Interviewer: The target is a Rab-GAP TBC domain-containing protein from Stramenopiles, possibly a single domain of it, and the starting design is a 67-residue minibinder.

Target: MQDIEADSYWCLTKLLDDIQVGVHPGLQRMVQRMEDLVRRCDGDLHGHIVETEQVQFVQFAFRWMNCLLMRECPLGAIVRLWDTYLCEESGFESFHVYVCAAILMTFGDQLKEMQFQDLVLFLQKLPTNEWAEDDIEPLLSRAYILQTYFADAPNHIPHK

Starting binder: SKEEKKEEIKYLARLLKKIFEKSGKKISDSKFDELEREAKKELENDEGDIKEVFEVLVQKFFKIIFN

Predicted complex (target, then binder):
């Protein structure tokens, strides 16, 4: 039986290696946009993660971006998610950021009760390996609401 | 079945390619065929983690799209 502490160390070391080997700035910007969304949508959650428990978003969210959630969801859920990405006219990158924010906020109440070690372990191994299409549909709906509410596109309509 | 799994993997790989191409980045057919062959090889080992193959595919596509 593997030591949970050894697995967490391996995950952290792997993340740091990816950062040092030249993680593309585009992926870093995607993580930053996700953090900005969470800060604006749920300041208490953001404050708990970043200020209280001193966890940086890059420690967990980089993998969510870099692997398009392949490590977090079963294949059936991934197919449903990626089919939606194909329909995005301005590309999947912006919508994926909203999806990741929606995932984090789905667990927001639980995360606010966790301290550093449990928080990092939870974020690096989300309890989503049993998710099916029925779990993905509400996630997509929330991501769409966030996207509509924040209207970050360059073509923002300034006055109705 | 193993044959149904291989078809699902092939579908997922084509879906990934289309998603990245719609973002305006081209991925050569020979490069894609190479990566798809690697994914099928991992499936035939059965103990391999299919997701790990797609993680590598996604990472490679991101390097293409951001370069």
């Amino acid at each position: 039986m593997q030591d949970i502490e050894a697995d967490s160390y391996w995950c952290l070391t792997k993340l740091l290696d990816d950062i040092q080997v030249g993680v593309h700035p585009g992926l870093q910007r995607m993580v930053q946009r996700m953090e900005d969304l969470v800060r604006r949508c749920d300041g208490d959650l953001h404050g708990h993660i970043v200020e209280t428990e001193q966890v940086q978003f890059v420690q967990f969210a980089f993998r969510w971006m870099n692997c398009l959630l392949m490590r977090e969801c079963p294949l059936g859920a991934i197919v449903r998610l990626w089919d939606t990405y194909l329909c995005e006219e301005s590309g999947f990158e912006s919508f994926h950021v909203y999806v990741c924010a929606a995932i984090l906020m789905t667990f927001g109440d639980q995360l606010k009760e966790m301290q550093f070690q449990d928080l990092v372990l939870f974020l690096q191994k989300l309890p989503t390996n049993e998710w099916a299409e029925d779990d993905i549909e509400p996630l997509l709906s929330r991501a769409y609401i966030l996207q509509t509410y924040f209207a970050d596109a360059p073509n923002h309509i300034p006055h109705k | 079945s193993k044959e149904e799994k291989k078809e699902e993997i092939k579908y997922l790989a084509r879906l990934l390619k289309k998603i990245f191409e719609k973002s305006g980045k081209k991925i050569s057919d020979s490069k894609f065929d190479e990566l798809e062959r690697e994914a099928k090889k991992e499936l035939e080992n059965d103990e391999g983690d299919i997701k790990e193959v797609f993680e590598v595919l996604v990472q490679k596509f991101f390097k293409i799209i951001f370069n």

What is the site like?

Designer: It is mostly helical and largely hydrophobic. Binder helix 1 lies against target L75, W82, Y85, L86 and F92, while helix 3 runs from target M70 and P74 toward H24 and L27. All the structures and outcomes here come from computation, not experiment.

Interviewer: Each trial alters the best design so far, the working design, and is compared with it. What does K63→E do?

Designer: It is predicted to be neutral, so the starting design stays. On helix 3, the lysine has no stable partner. Glutamate reaches target H24, with no evident benefit.

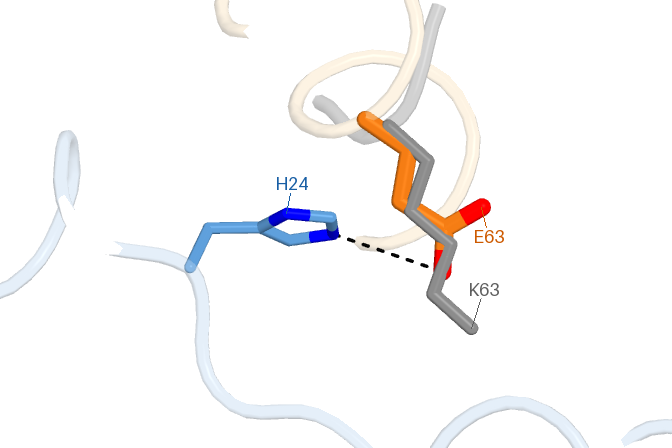
K63→E beside target H24, with the old binder overlaid on the new pose, the old side chain gray, the new one orange and target residues blue. Each close-up shows one of several predicted models, with close polar atoms joined by dashes; the text goes by what most predictions agree on, which may be fewer bonds.

Interviewer: And L15→P + F54→L?

Designer: A large predicted gain, and this becomes the working design. On helix 3, leucine keeps the phenylalanine's contact with target M70 and adds L75, perhaps fitting better between them. On helix 1, proline loses target W82 and only grazes L86. Proline usually strains helices, so its part is unclear, and neither replacement is tested alone.

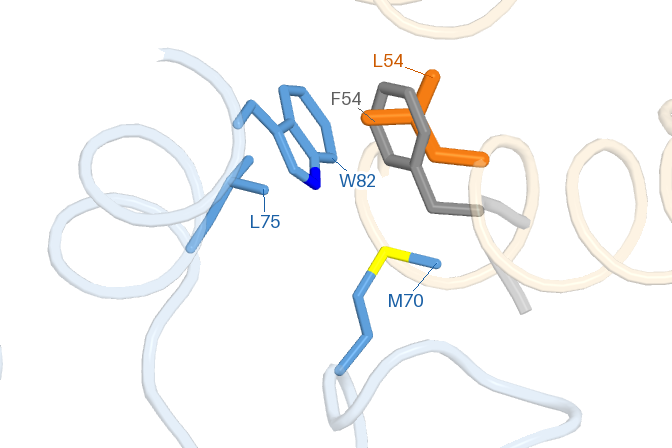
F54→L with target M70, L75 and W82.

Interviewer: What about K17→R + F66→Y?

Designer: The pair ranks about level and is not kept. Neither side chain at binder position 17 settles against the target. Near the end of helix 3, tyrosine meets target G26, L27 and M30 just as phenylalanine does.

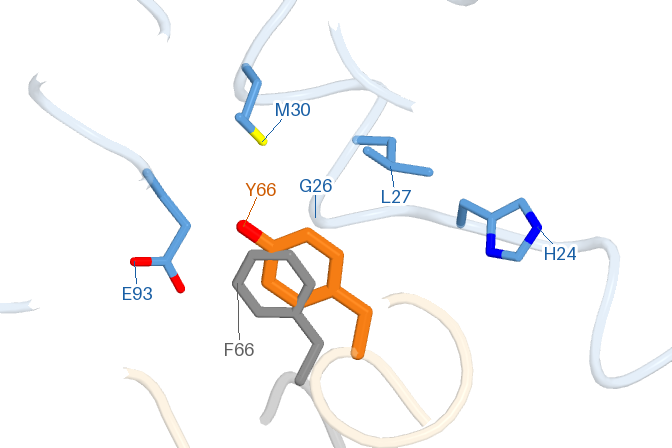
F66→Y with target H24, G26, L27, M30 and E93.

Interviewer: How does L16→Y + L54→A + F66→L fare?

Designer: It is far less likely to bind, by the model. Beforehand, binder L16 touches target W82, L54 touches target M70 and L75, and F66 covers the patch around target L27. The variant cannot be placed reliably, so crowding at 16 or lost packing at 54 and 66 are only guesses.

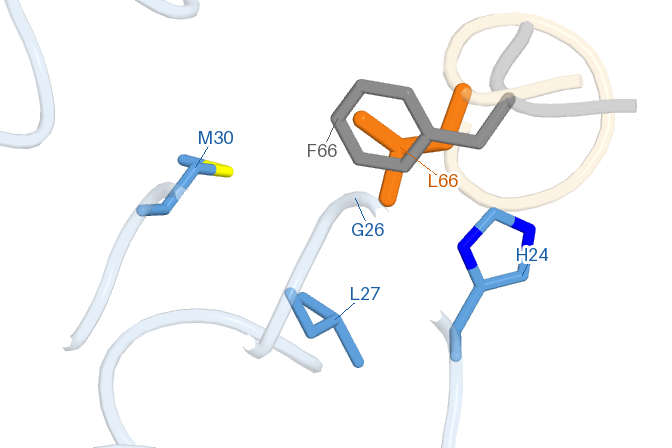
F66→L with target H24, G26, L27 and M30.

Interviewer: What happens with P15→M?

Designer: It is expected to help, and is carried forward. Where proline only brushes target L86, methionine lies against W82, D83 and L86. Its long, flexible side chain probably fills that space, and it restores the backbone NH that a helix uses for hydrogen bonding.

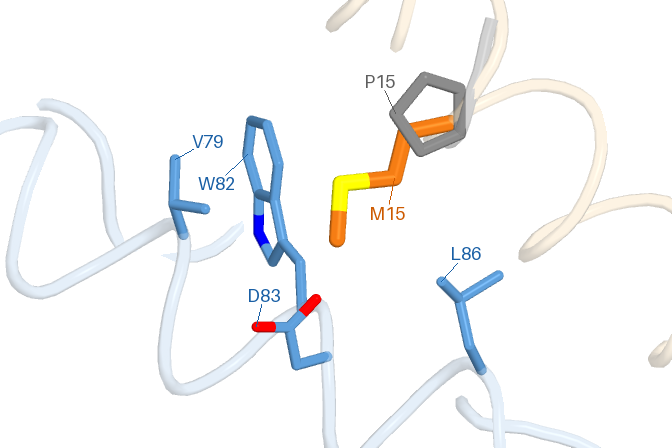
P15→M with target V79, W82, D83 and L86.

Interviewer: And Q59→P + F62→W + K63→E?

Designer: This ranks lower. On helix 3, tryptophan gives up the phenylalanine's contacts with target M65 and L68, though it reaches E93 and hydrogen-bonds to the N66 backbone. Binder position 59 still touches target N66, while 63 loses target H24. Poorer hydrophobic fit or strain from proline could each contribute.

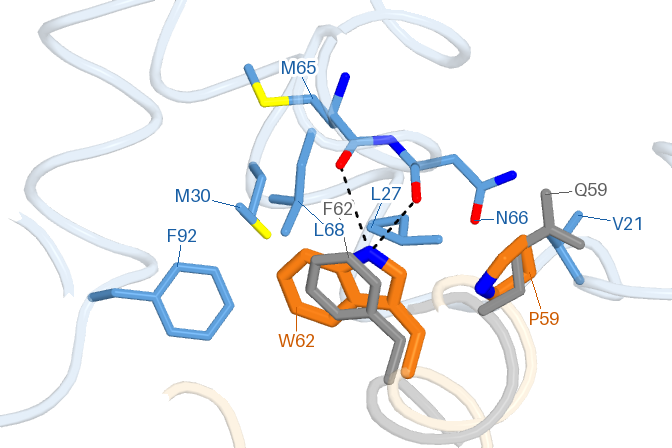
F62→W + Q59→P with target L27, M65, N66, L68 and F92.

Interviewer: What of K51→Y + F62→I?

Designer: A large predicted loss. Binder K51, on helix 3, hydrogen-bonds to the backbone of target M70 and C73, and tyrosine keeps only the M70 bond. The smaller isoleucine at 62 loses target M30, M65 and L68. Both ends of the helix's footprint change, so the blame cannot be divided.

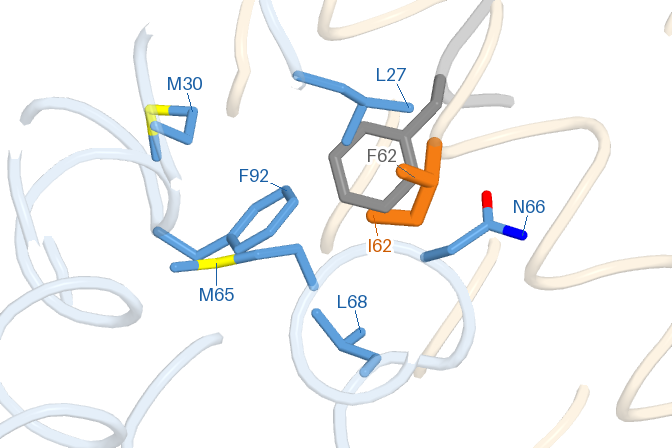
F62→I with target L27, M30, M65, N66, L68 and F92.

Interviewer: How about L12→F + F66→Y?

Designer: Together they are predicted to be beneficial, and both join the working design. On helix 1, phenylalanine keeps the leucine's contacts with target L75 and W82 and adds M70 and V79. Tyrosine leaves target L27 and M30 but hydrogen-bonds to H24 and E93. Its earlier appearance in a neutral pair hints that the ring at 12 matters, although tyrosine lacks those bonds in that variant.

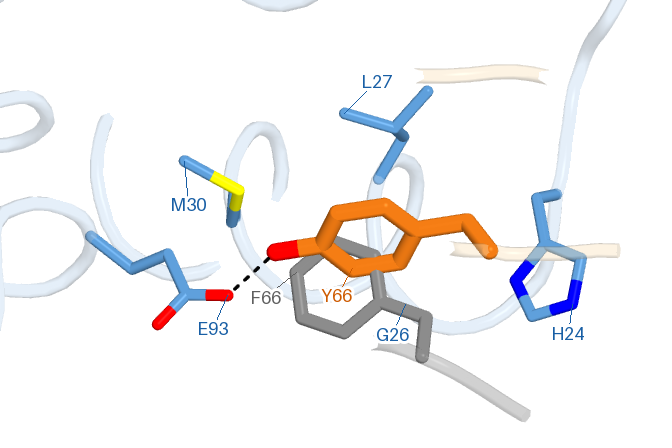
F66→Y with target H24, G26, L27, M30 and E93.

Interviewer: What does F62→W do alone?

Designer: It is expected to hurt badly. Tryptophan hydrogen-bonds to the backbone of target M65 and N66, but loses the phenylalanine's packing against M65 and L68. The salt bridge from binder K25 to target E93 also goes. The bulkier ring apparently disturbs the fit more than its new bonds repay.

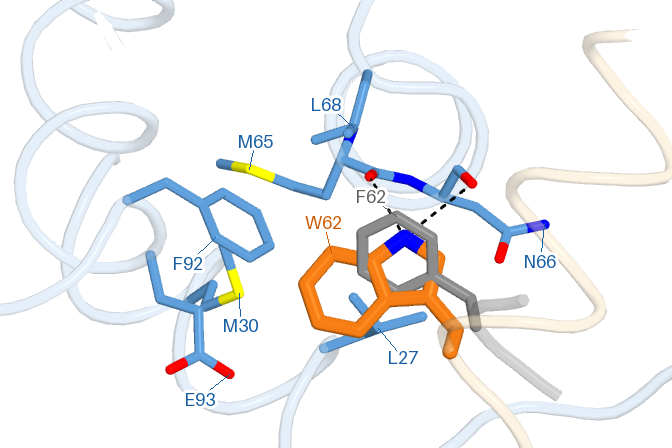
F62→W with target L27, M65, N66, L68, F92 and E93.

Interviewer: And Q59→P alone?

Designer: It is predicted to be deleterious. The contact moves from target C67 to N66, and binder F12 loses target M70 and W82. A proline within helix 3 may distort it enough to shift the neighboring helix too.

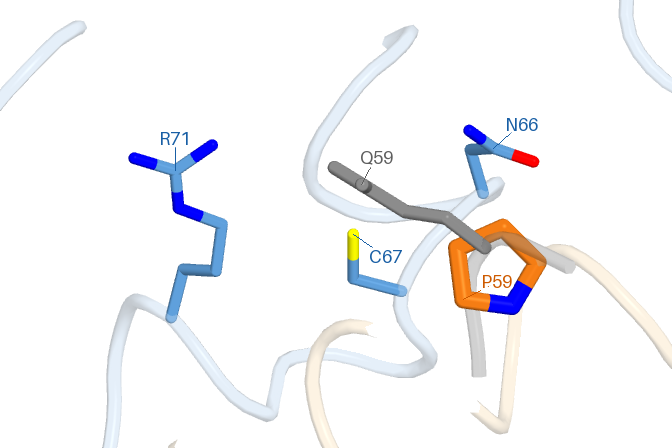
Q59→P with target N66, C67 and R71.

Interviewer: What comes of K41→E + F62→W?

Designer: A predicted loss. Binder position 41, on helix 2, has no lasting target contact with either charge. Tryptophan again trades packing against target M65 and L68 for backbone hydrogen bonds and, given its result alone, is the likelier cause.

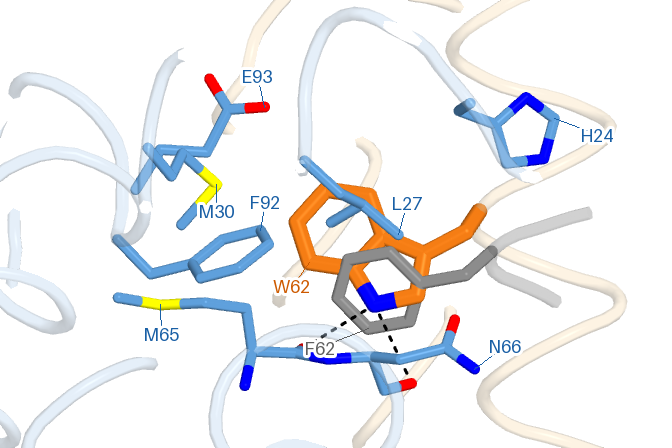
F62→W with target L27, M30, M65, N66, F92 and E93.

Interviewer: And V58→T + F62→W?

Designer: That design is less likely to bind, by the model. Binder V58, on helix 3, nestles against target C67, L68 and W82, whereas threonine only skims N66 and C67. A hydroxyl may suit this nonpolar spot poorly, but tryptophan, again losing target M65 and L68, could explain the result by itself.

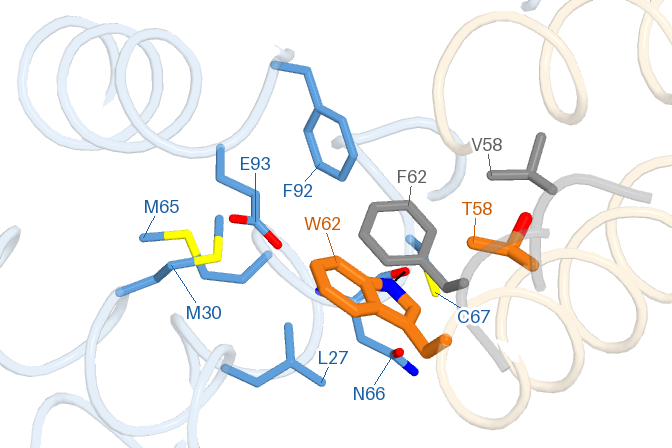
F62→W + V58→T with target L27, M65, N66, C67 and F92.

Interviewer: How does K18→R + F20→Y + S23→A compare?

Designer: It ranks higher and becomes the working design. All three sit on helix 1. Arginine rests on target L86, which lysine hardly reaches. Tyrosine and alanine both retain contact with target F92, though the serine's hydrogen bond to E93 disappears. Better packing and alanine's preference for helices are plausible reasons, but no replacement is isolated. Meanwhile, binder F62 now touches only target L27 and N66.

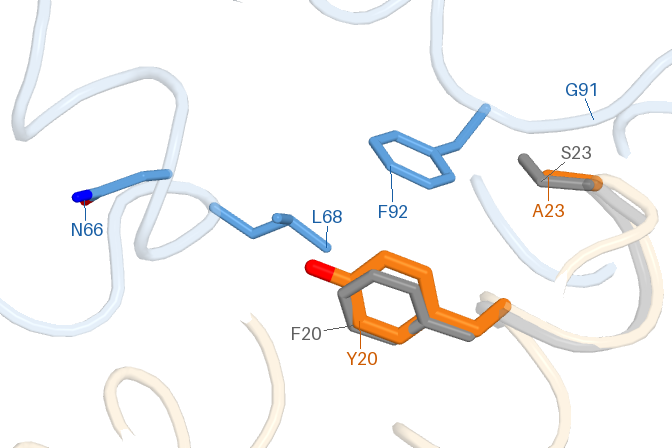
S23→A + F20→Y with target N66, L68, G91 and F92, the old binder overlaid on the new pose.

Interviewer: What does F62→W + K63→E do here?

Designer: It is predicted to be neutral and is not adopted. Tryptophan keeps target N66 and swaps L27 for V21 and H24. Binder position 63 goes from grazing target D18 to placing a negative charge near D17, while binder E55 gains a salt bridge to target R71. These effects may offset one another.

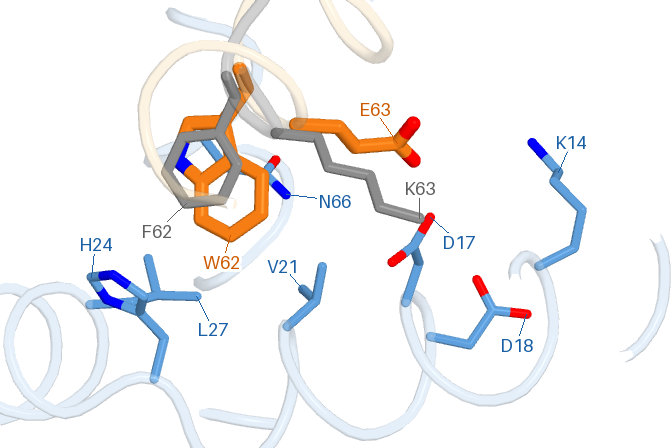
F62→W + K63→E with target D17, D18, V21, H24, L27 and N66.

Interviewer: What about F12→A + E55→K?

Designer: A large predicted loss. Alanine removes the ring lying against target L75, I78, V79 and W82. Binder E55, on helix 3, sits against target M70 and R71, where lysine could be repelled by the arginine. The variant has no dependable placement, so both explanations are inferred from the old contacts.

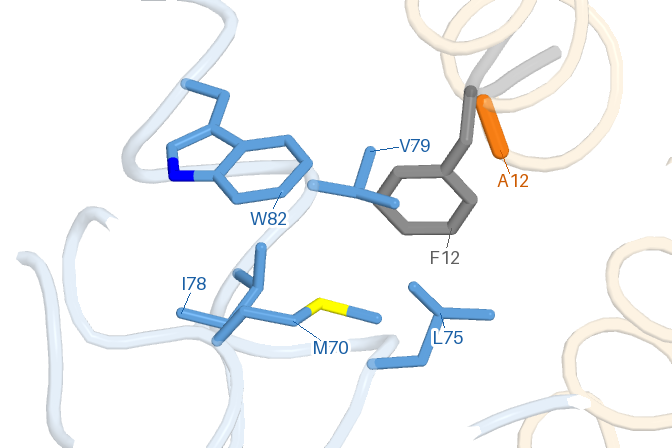
F12→A with target M70, L75, I78, V79 and W82.

Interviewer: And Q59→P + F62→W?

Designer: It ranks about the same, so the working design stands. Proline rests against target C67, which glutamine only brushes. Tryptophan keeps target L27 and N66, adding H24 and a hydrogen bond to the N66 backbone. Each is a predicted loss alone in an earlier design, so their cost seems to depend on the surroundings.

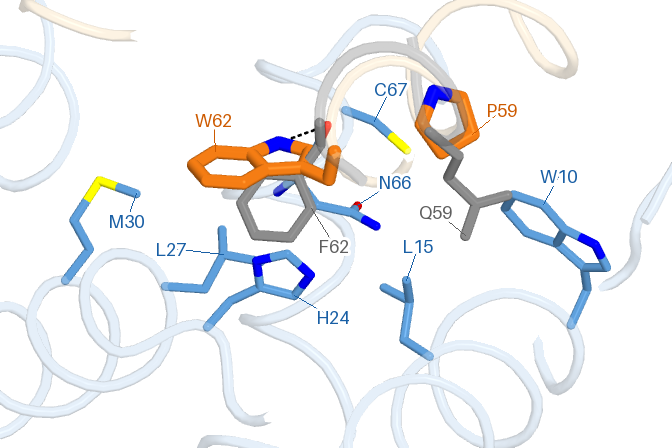
F62→W + Q59→P with target H24, L27, M30, N66 and C67.

Interviewer: What about F62→W alone on this working design?

Designer: No predicted gain or loss, and phenylalanine stays. Tryptophan exchanges target L27 for V21 and H24 while keeping N66. Here phenylalanine already lacks target M65 and L68, so there may be less to lose by replacing it.

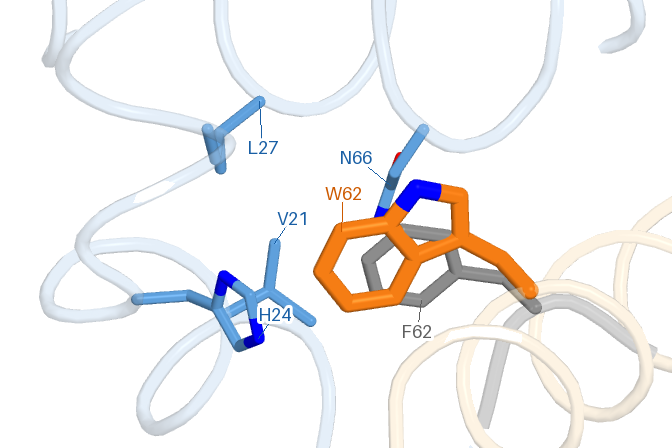
F62→W with target V21, H24, L27 and N66.

Interviewer: How does K25→R + F62→W fare?

Designer: It is expected to make little difference and is left out. In the loop after binder helix 1, arginine preserves the lysine's salt bridge to target E93, as suits another positive side chain, and adds some packing there. Tryptophan again trades target L27 for V21 and H24.

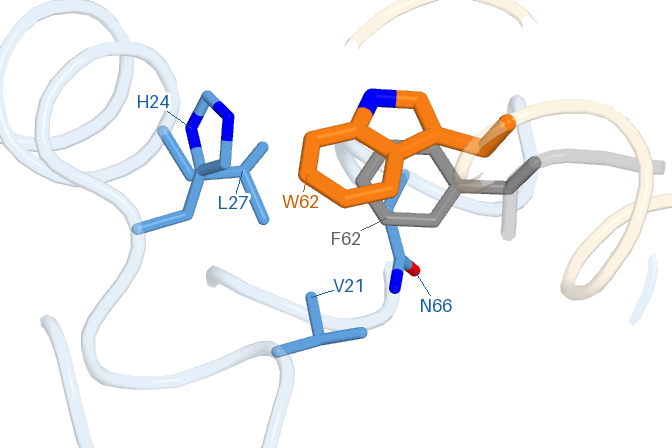
F62→W beside target V21, H24, L27 and N66.

Interviewer: And E8→R + K51→L?

Designer: This is predicted to be strongly deleterious. Binder position 8, on helix 1, scarcely reaches target L75 before or after. Leucine at 51 keeps target L75, but loses packing on M70 and cannot make the lysine's hydrogen bonds to the M70 and C73 backbone. That seems the likelier cause, though the pair is not separated.

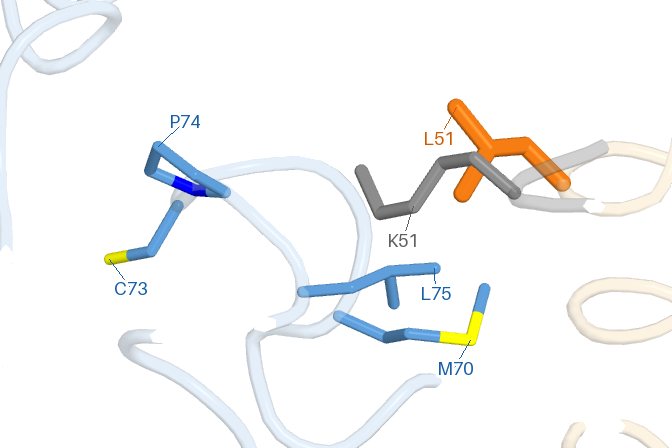
K51→L with target M70, C73, P74 and L75.

Interviewer: Which design comes out best overall?

Designer: The one carrying L12→F + L15→M + K18→R + F20→Y + S23→A + F54→L + F66→Y relative to the start. It is far more likely to bind than the starting design, by the model, and its interface is predicted with confidence.

Its sequence: SKEEKKEEIKYFARMLKRIYEKAGKKISDSKFDELEREAKKELENDEGDIKEVLEVLVQKFFKIIYN

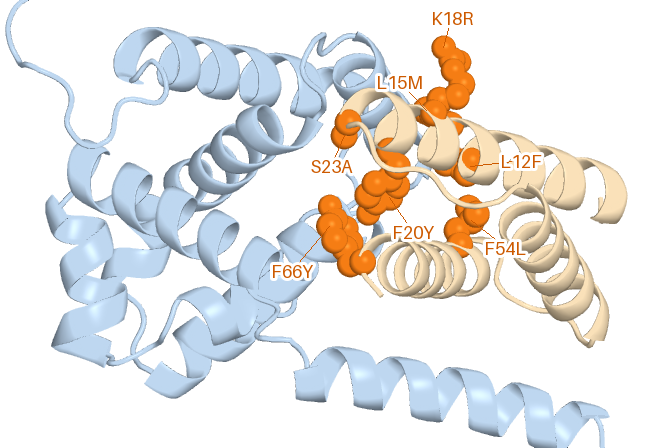
The whole final complex, with the target pale blue, the binder pale orange and side chains that differ from the start as orange spheres.

Interviewer: So what does this target want from a binder?

Designer: The predictions favor a hydrophobic face across two helices, with polar anchors at its edges. On helix 1, binder F12, M15, L16 and I19 gather around target W82, with an aromatic ring at 12 and a long nonpolar chain at 15, where methionine outranks proline. Binder R18 lies on target L86, while aromatic Y20 and small A23 meet target F92. On helix 3, aliphatic L54 and V58 cover target M70, and F62 meets target L27 and N66.

At the edges, they favor lysine at 51 to hydrogen-bond to the backbone of target M70 and C73. Binder K22 bonds to the target's L86 backbone, and a positive residue at 25 and tyrosine at 66 pair with target E93.

They disfavor replacing binder K51, shrinking 12, 54 or 62, making 58 polar or reversing the charge at 55, although all of that evidence comes from combined replacements. Tryptophan at 62 and proline at 59 are also best avoided: depending on the surrounding design, variants carrying them are predicted to be deleterious or at most neutral.